Client: A glutamate on a strand, flanked by two phenylalanines, marks the site on my target, the DUF6678 family protein from Burkholderia metallica, or possibly one domain of it.

The target sequence is MADALPRGIDKAKIRSQAQKKFAGSLANDTKWNELISFMRGLDGWRPSYRSKWINGHVSGWDVEWFYHLPFPFVGVEWMDLGLREQASVRHEVIDHSTLVLSKLAEIGFEFEVRGDVARIWGYAPKSYEDFPRDDFSGA

The starting minibinder is SIEFPEHVKDITAGRILELARELRETTDPENRRYLKARIRNRARVVYGNLEKLEEYIRRYAKRKNLTPEELEDVKTLIEMIKE

Predicted complex (target, then binder):
Amino acid sequence: MADALPRGIDKAKIRSQAQKKFAGSLANDTKWNELISFMRGLDGWRPSYRSKWINGHVSGWDVEWFYHLPFPFVGVEWMDLGLREQASVRHEVIDHSTLVLSKLAEIGFEFEVRGDVARIWGYAPKSYEDFPRDDFSGA
Amino acid sequence: SIEFPEHVKDITAGRILELARELRETTDPENRRYLKARIRNRARVVYGNLEKLEEYIRRYAKRKNLTPEELEDVKTLIEMIKE
């Protein structure tokens, strides 16, 4: 999971590949670093996440925000965040959407919400119709 | 329903107007459809719908000291909403 990005490829090569595949960048290292800092600073709960890389690989869902992140983020096409916490004992669902989505908007990410998942776009697809419809769930 | 803090709604309004400027400056049909989709998504997420976005943008324009170019962006946005 942590090694999903191609080894031996520098950031300039990744950027070149992304320029060929996508209409443009929607994020940068500053925005990703602000997100990581926010998530690492949360107390008690953090969103699950998964990522799609520019080579087409889609990771599994993870909750670990220190060692498993998809570095370097210049290779991330999109990252999904789970917005709801399921309390294991009482079947209680805690909706963290206001907390998480407010931060995404403050940072300035392009994102979309479907159900309990927020998708953060690292790159603009060349056609919006290529955007997966209706099934962000899978955590 | 989700209610966002005012500063988040202000930041989002500013970014939506940046997209409206790009829309006004872009002639390619595919890029225009993409820009409109981005605006609709933010409207749904932050404001609830396009009608609520329009209400907010009109108050935002009255409250902010917008340049003539920014007022043109507001006009572009409102025209898109009425499509």

How does the binder sit there?

Consultant: Its opening loop and first helix lie against the target helix carrying Ser97 to Glu106. Its second helix meets that glutamate, Glu110, and reaches the target's Tyr128. Nothing here is measured in a lab: the structures are computed, and each effect is judged from the predicted interface. Every design is built on, and compared with, the best design so far.

Client: Take I2F, F4W and R38I together. The binder's Ile2 rests on the target's Ser97 and Thr98, Phe4 on Leu101 and Ser102, and Arg38 forms a salt bridge with Glu110.

Consultant: Predicted binding is reduced, with no reliable placement of the binder. Larger rings may crowd the loop, and isoleucine cannot make a salt bridge, but these effects cannot be separated.

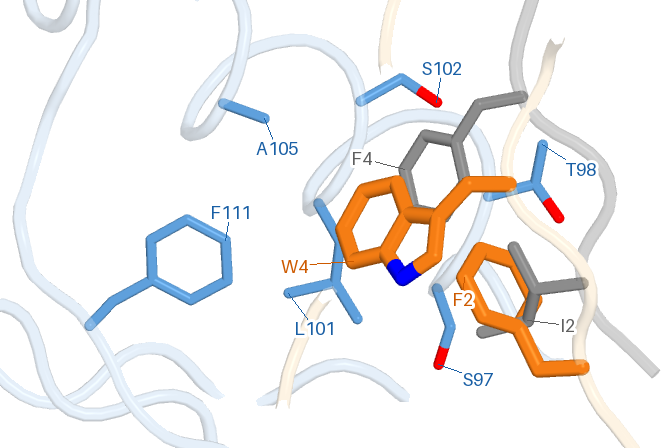
F4W and I2F near the target's Ser97, Thr98, Leu101 and Ser102, with old side chains gray, new ones orange and target residues blue. Only one of the repeated predictions is pictured each time, with dashes for its possible hydrogen bonds; the text counts only contacts that most of the models share.

Client: What about Y34V? Tyr34, on the second helix, lies against the target's Ala124 and Tyr128.

Consultant: That gives a predicted loss and an uncertain binding position. Valine is probably too short to cover the surface that the ring reaches.

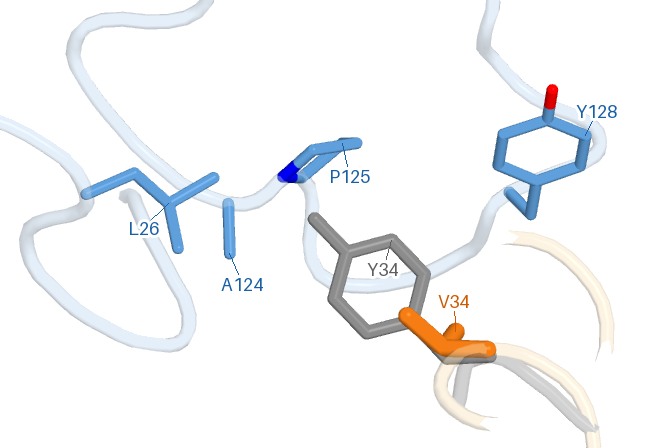
Y34V overlaid on the earlier pose, near the target's Ala124 and Tyr128.

Client: And F4H, changing the ring that meets the target's Leu101 and Ser102?

Consultant: It is predicted to weaken binding, and the model settles on no clear arrangement. Histidine is smaller and more polar, so it may be a poorer partner for leucine.

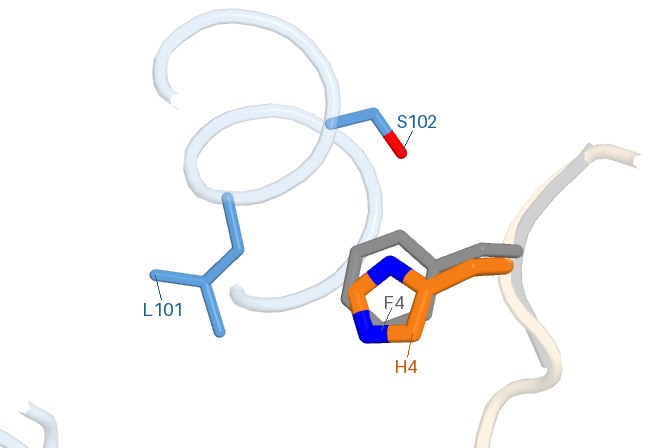
F4H overlaid on the earlier pose, beside the target's Leu101 and Ser102.

Client: Consider I2P, P5F and I11F. Ile2 contacts the target's Ser97 and Thr98, Pro5 grazes Ser102, and Ile11 leans on Glu106.

Consultant: This design is predicted to bind more weakly, with no dependable geometry. Moving a proline could reshape the loop, while a ring at position 11 could crowd the target helix. Neither explanation is isolated.

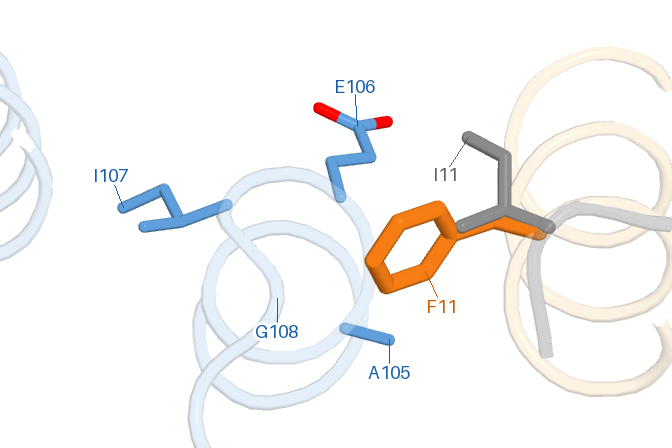
I11F overlaid on the earlier pose, near the target's Ala105 to Gly108.

Client: How about P5S, I11R and V45F? Pro5 and Ile11 meet the target's Ser102 and Glu106, while Val45 sits against Phe111 and Val113.

Consultant: The result is a predicted loss, and the contacts are unresolved. Arginine beside a glutamate sounds attractive, but any benefit may be outweighed by lost packing, a looser loop or the bulk at position 45.

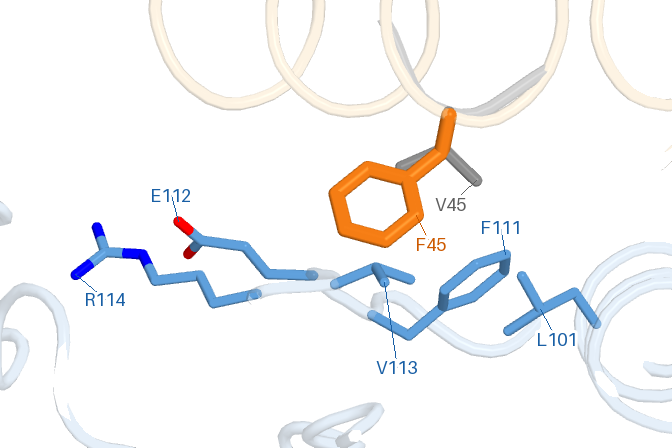
V45F overlaid on the earlier pose, near the target's Phe111 and Val113.

Client: What do H7E and R42D do? His7 hydrogen-bonds to the target's Glu106. Arg42 pairs with Glu110 and hydrogen-bonds to the backbone of Phe109.

Consultant: They are predicted to weaken binding, leaving no trustworthy complex. Each puts a negative charge by a target glutamate, so repulsion is a plausible cause.

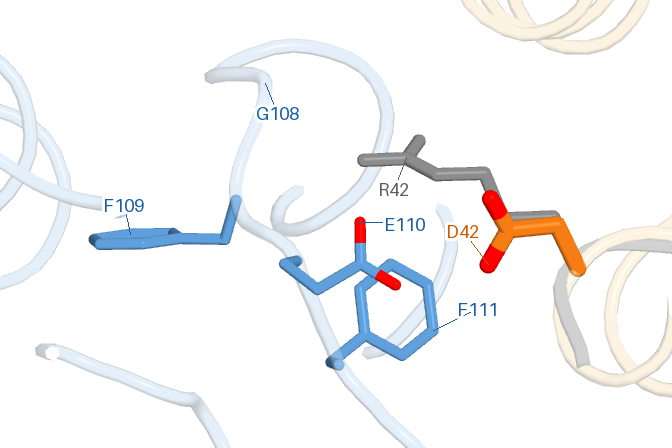
R42D overlaid on the earlier pose, beside the target's Phe109 and Glu110.

Client: And F4Y, adding a hydroxyl to the ring against the target's Leu101 and Ser102?

Consultant: Predicted binding is essentially unchanged, though the placement is uncertain. Keeping the six-membered ring may be why tyrosine fares better than histidine. The starting design remains the best design so far.

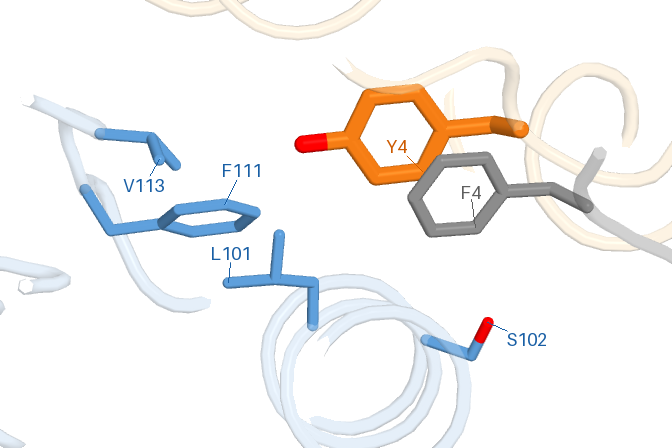
F4Y beside the target's Leu101 and Ser102.

Client: Take H7L with R15G. His7 bonds to the target's Glu106, and Arg15, on the first helix, touches Gly108 and lies near the like-charged Lys31.

Consultant: Predicted binding is reduced, and no convincing pose emerges. Leucine cannot keep the hydrogen bond, and glycine tends to destabilize helices. Either could be responsible.

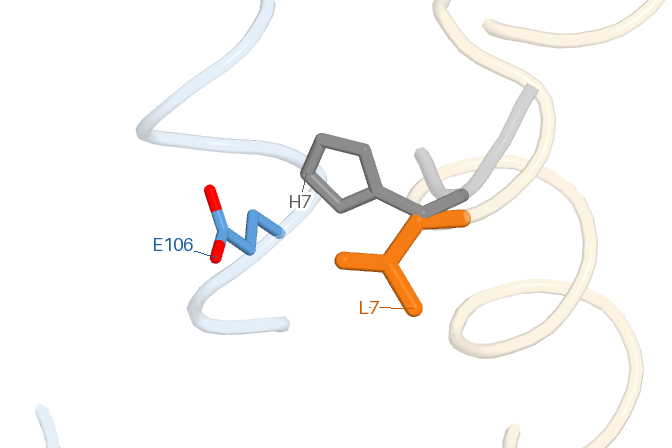
H7L beside the target's Glu106.

Client: What about Y34F with V45I? Tyr34 covers the target's Ala124 and Tyr128, and Val45 meets Phe111 and Val113.

Consultant: Predicted binding is improved, making this the best design so far. Both positions keep their partners, while Phe34 adds the target's Pro125 and Ile45 adds Glu112. Dropping a hydroxyl and adding a methyl group may give a snugger nonpolar fit, though the credit belongs to the pair.

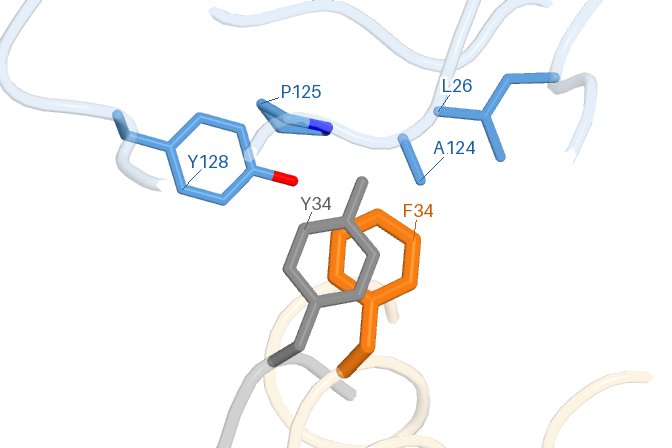
Y34F among the target's Leu26, Ala124, Pro125 and Tyr128.

Client: And R42Y? Here Arg42 makes a salt bridge with the target's Glu110.

Consultant: That brings a large predicted loss, with the binder's position in doubt. Tyrosine is neutral and stiffer, which suggests that this spot needs arginine's charge and flexible reach.

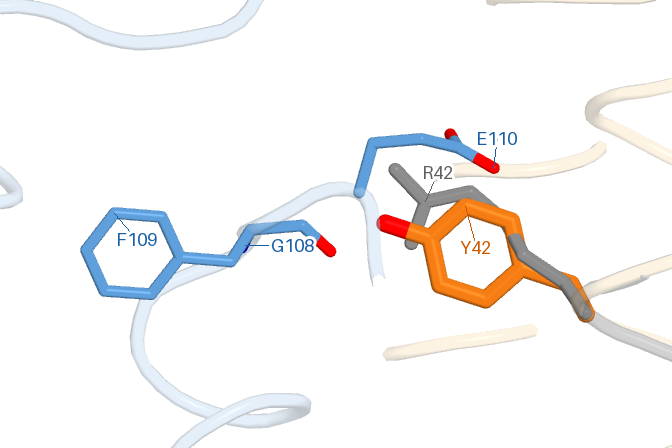
R42Y overlaid on the earlier pose, near the target's Gly108 to Glu110.

Client: How does N41V fare? Asn41, on the second helix, hydrogen-bonds to the backbone of the target's Phe111.

Consultant: It is predicted to bind far more weakly, and no firm pose is found. Valine's side chain cannot hydrogen-bond, so it probably leaves that backbone group without a partner.

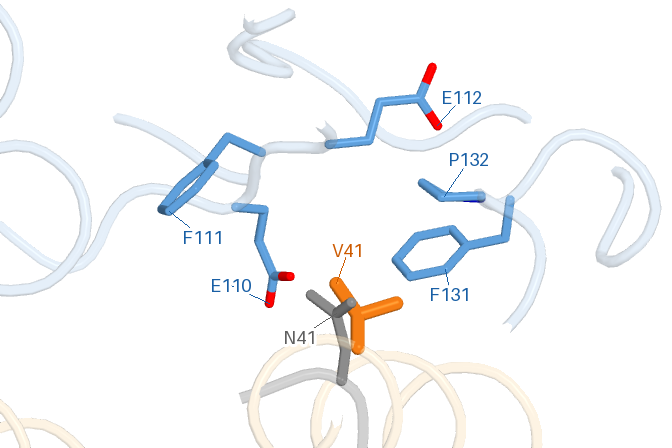
N41V near the target's Glu110, Phe111 and Glu112.

Client: What about R15H, where Arg15 rests on the target's Gly108?

Consultant: There is a large predicted gain, and this becomes the best design so far. His15 only brushes the target's Ala105 to Gly108, but the binder's Arg42 gains a hydrogen bond to the Gly108 backbone. The shorter side chain may make room for that bond. It may also ease the repulsion from the target's Lys31 suggested by the starting pose.

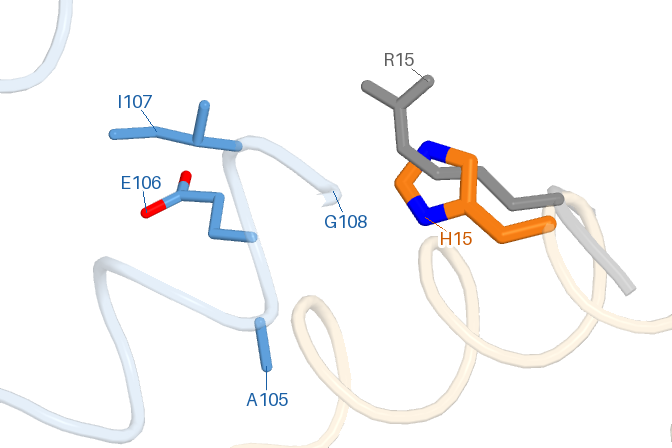
R15H beside the target's Ala105 to Gly108.

Client: Consider I2P with H15R. Ile2 lies on the target's Ser97 and Thr98, and His15 skims Ala105 to Gly108.

Consultant: Together they are predicted to weaken binding. Pro2 keeps only Thr98, and Arg15 finds no lasting partner. The binder's Arg42 and Ile45 pick up packing on the target's Phe111 and Glu112, but Arg42 loses its Gly108 bond. That fits the idea that arginine at position 15 interferes.

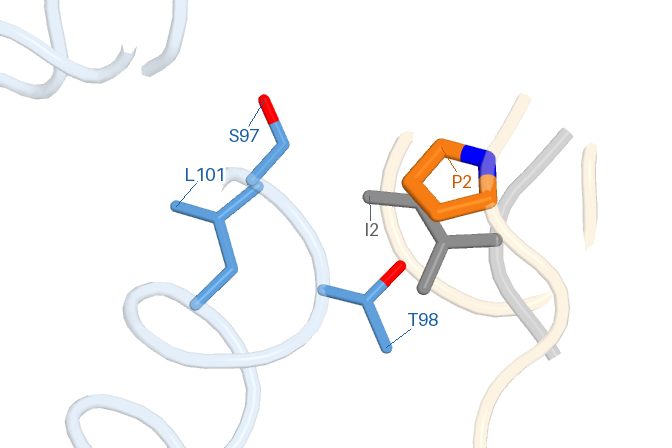
I2P near the target's Ser97, Thr98 and Leu101.

Client: And I2P alone, replacing the isoleucine on the target's Ser97 and Thr98?

Consultant: Predicted binding is sharply reduced. Pro2 meets the target's Leu101 instead, and the binder's distant Phe34 loses Tyr128, so the rigid proline may shift how the whole binder sits. The contacts do not explain why this costs more alone than with H15R.

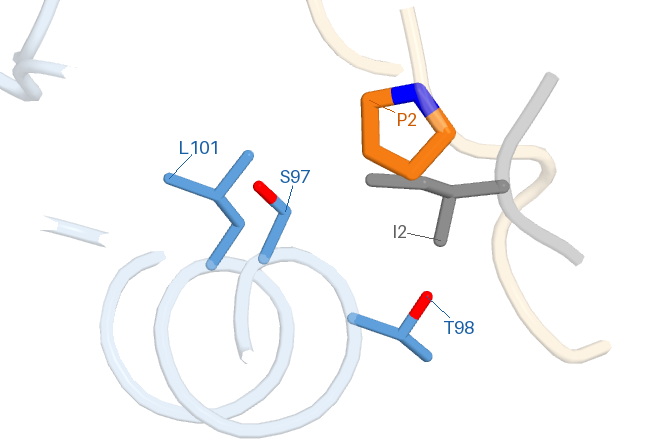
I2P on its own, near the target's Ser97, Thr98 and Leu101.

Client: What about E30R with R42Y? Glu30 just reaches the target's Tyr128, while Arg42 engages Glu110 and the Gly108 backbone.

Consultant: The predicted loss is large, and the arrangement is unresolved. R42Y is already costly alone, so removing arginine's interactions could account for it. The effect of E30R stays unknown.

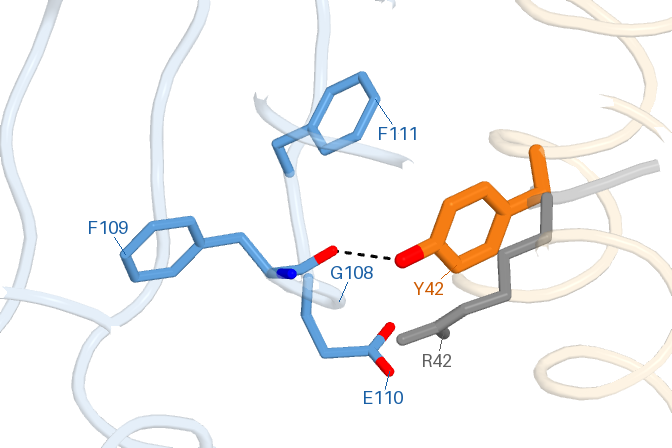
R42Y beside the target's Gly108 to Phe111.

Client: And R38Y? Arg38 lies along the target's Glu110 and forms a salt bridge with it.

Consultant: This design is predicted to bind much more weakly. Tyr38 touches the target's Leu26 and Glu110, but the salt bridge is gone, and the binder's Phe34 trades Ala124 for Ser127. Packing apparently cannot replace the charge pairing.

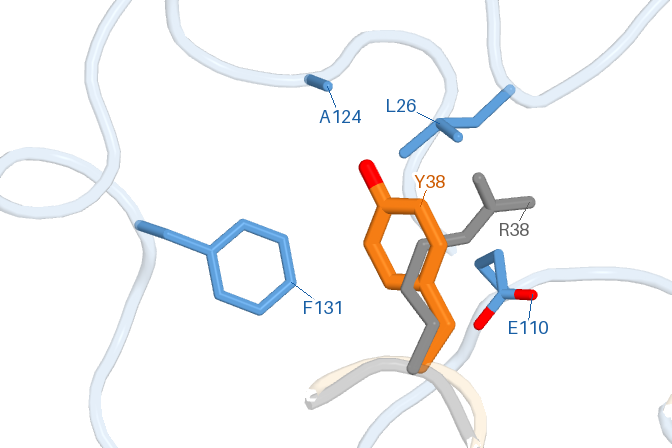
R38Y among the target's Leu26, Glu110, Ala124 and Phe131.

Client: Take V8T, T12V and R33K. Val8 sits on the target's Ser102 and Glu106, Thr12 grazes Ala105, and Arg33 has no consistent partner.

Consultant: They are predicted to strengthen binding, and all three enter the best design so far. Thr8 keeps its packing and adds a hydrogen bond to Glu106. Val12 settles on Ala105, Lys33 on Tyr128, and the binder's His15 on Glu106. Valine and threonine have similar shapes, so the exchange seems to match polarity to the surface: hydroxyl by glutamate, methyl by alanine. No one mutation can be credited.

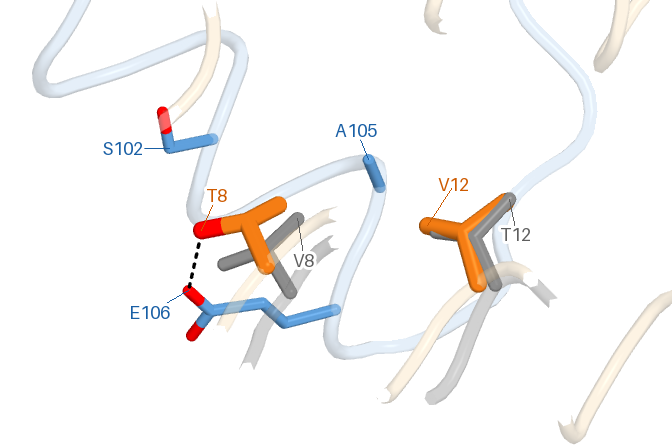
V8T and T12V against the target's Ser102, Ala105 and Glu106.

Client: How about I2Q, H7Y and R38H? Ile2 now touches the target's Ser97, Thr98 and Leu101, His7 bonds to Glu106, and Arg38 meets Leu26 and pairs with Glu110.

Consultant: Predicted binding is greatly reduced, without a credible pose. The short, mostly neutral histidine probably cannot keep the salt bridge, echoing R38Y, though the other mutations may contribute.

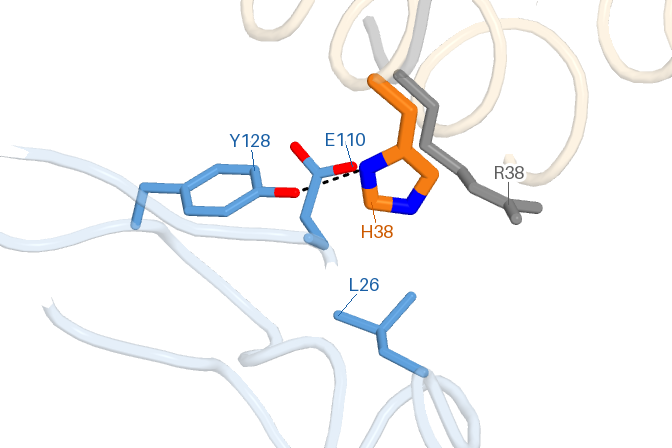
R38H near the target's Leu26, Glu110 and Tyr128.

Client: And F34A with I45R? Phe34 now nestles among the target's Leu26, Ala124 and Phe131, and Ile45 rests on Phe111.

Consultant: That is a large predicted loss. Ala34 makes no stable contact. Arg45 touches the target's Glu112 and hydrogen-bonds to the Phe111 backbone, while the binder's Asn41 loses its own bond there. Lys33 also leaves the target's Tyr128, although His15 gains a bond to the Glu106 backbone. The new bonds probably cannot offset the missing ring and the lost Asn41 bond.

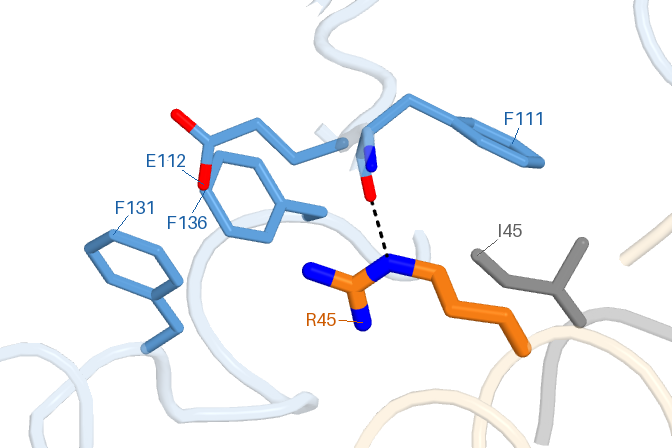
I45R near the target's Phe111, Glu112, Phe131 and Phe136.

Client: Which design is best overall?

Consultant: The one carrying V8T, T12V, R15H, R33K, Y34F and V45I. It is predicted to bind far more tightly than the start, with a confidently modelled interface.

Its sequence is SIEFPEHTKDIVAGHILELARELRETTDPENRKFLKARIRNRARIVYGNLEKLEEYIRRYAKRKNLTPEELEDVKTLIEMIKE

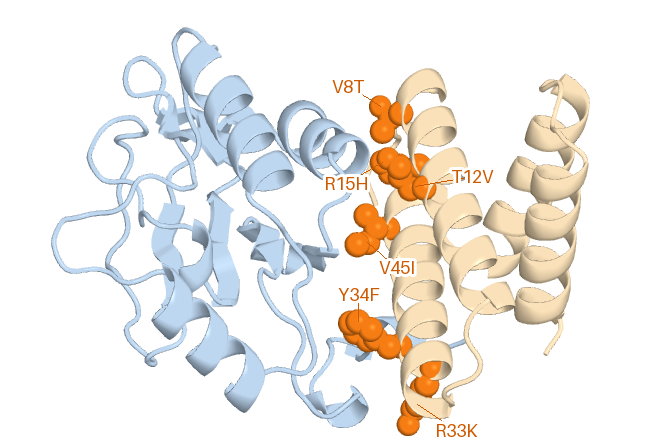
The final complex, with the target pale blue, the binder pale orange and side chains that differ from the start as orange spheres.

Client: So what does this target want from a binder?

Consultant: Along the second helix, the predictions favor arginines at positions 38 and 42 to pair with the target's Glu110, and asparagine at 41 to bond to the Phe111 backbone. Nonpolar packing flanks them: an aromatic ring at 34 against Leu26, Ala124 and Phe131, and a branched aliphatic residue at 45 against Phe111. The binder's Lys33 and Ala37 also cover the target's Tyr128, while Arg40 and Arg44 cover Phe136, though these contacts are not tested individually.

Against the target helix, the predictions favor isoleucine at 2, phenylalanine or perhaps tyrosine at 4, and histidine over arginine at 15. Hydrogen-bond donors at 7 and 8 facing Glu106, and nonpolar residues at 11 and 12, also look suitable, but that evidence comes from combined mutations.

The predictions argue against proline at 2, histidine at 4, a small side chain at 34, and giving up the charge at 38 or 42 or the hydrogen bond at 41. More tentatively, they disfavor acidic residues facing the target's Glu106 and Glu110.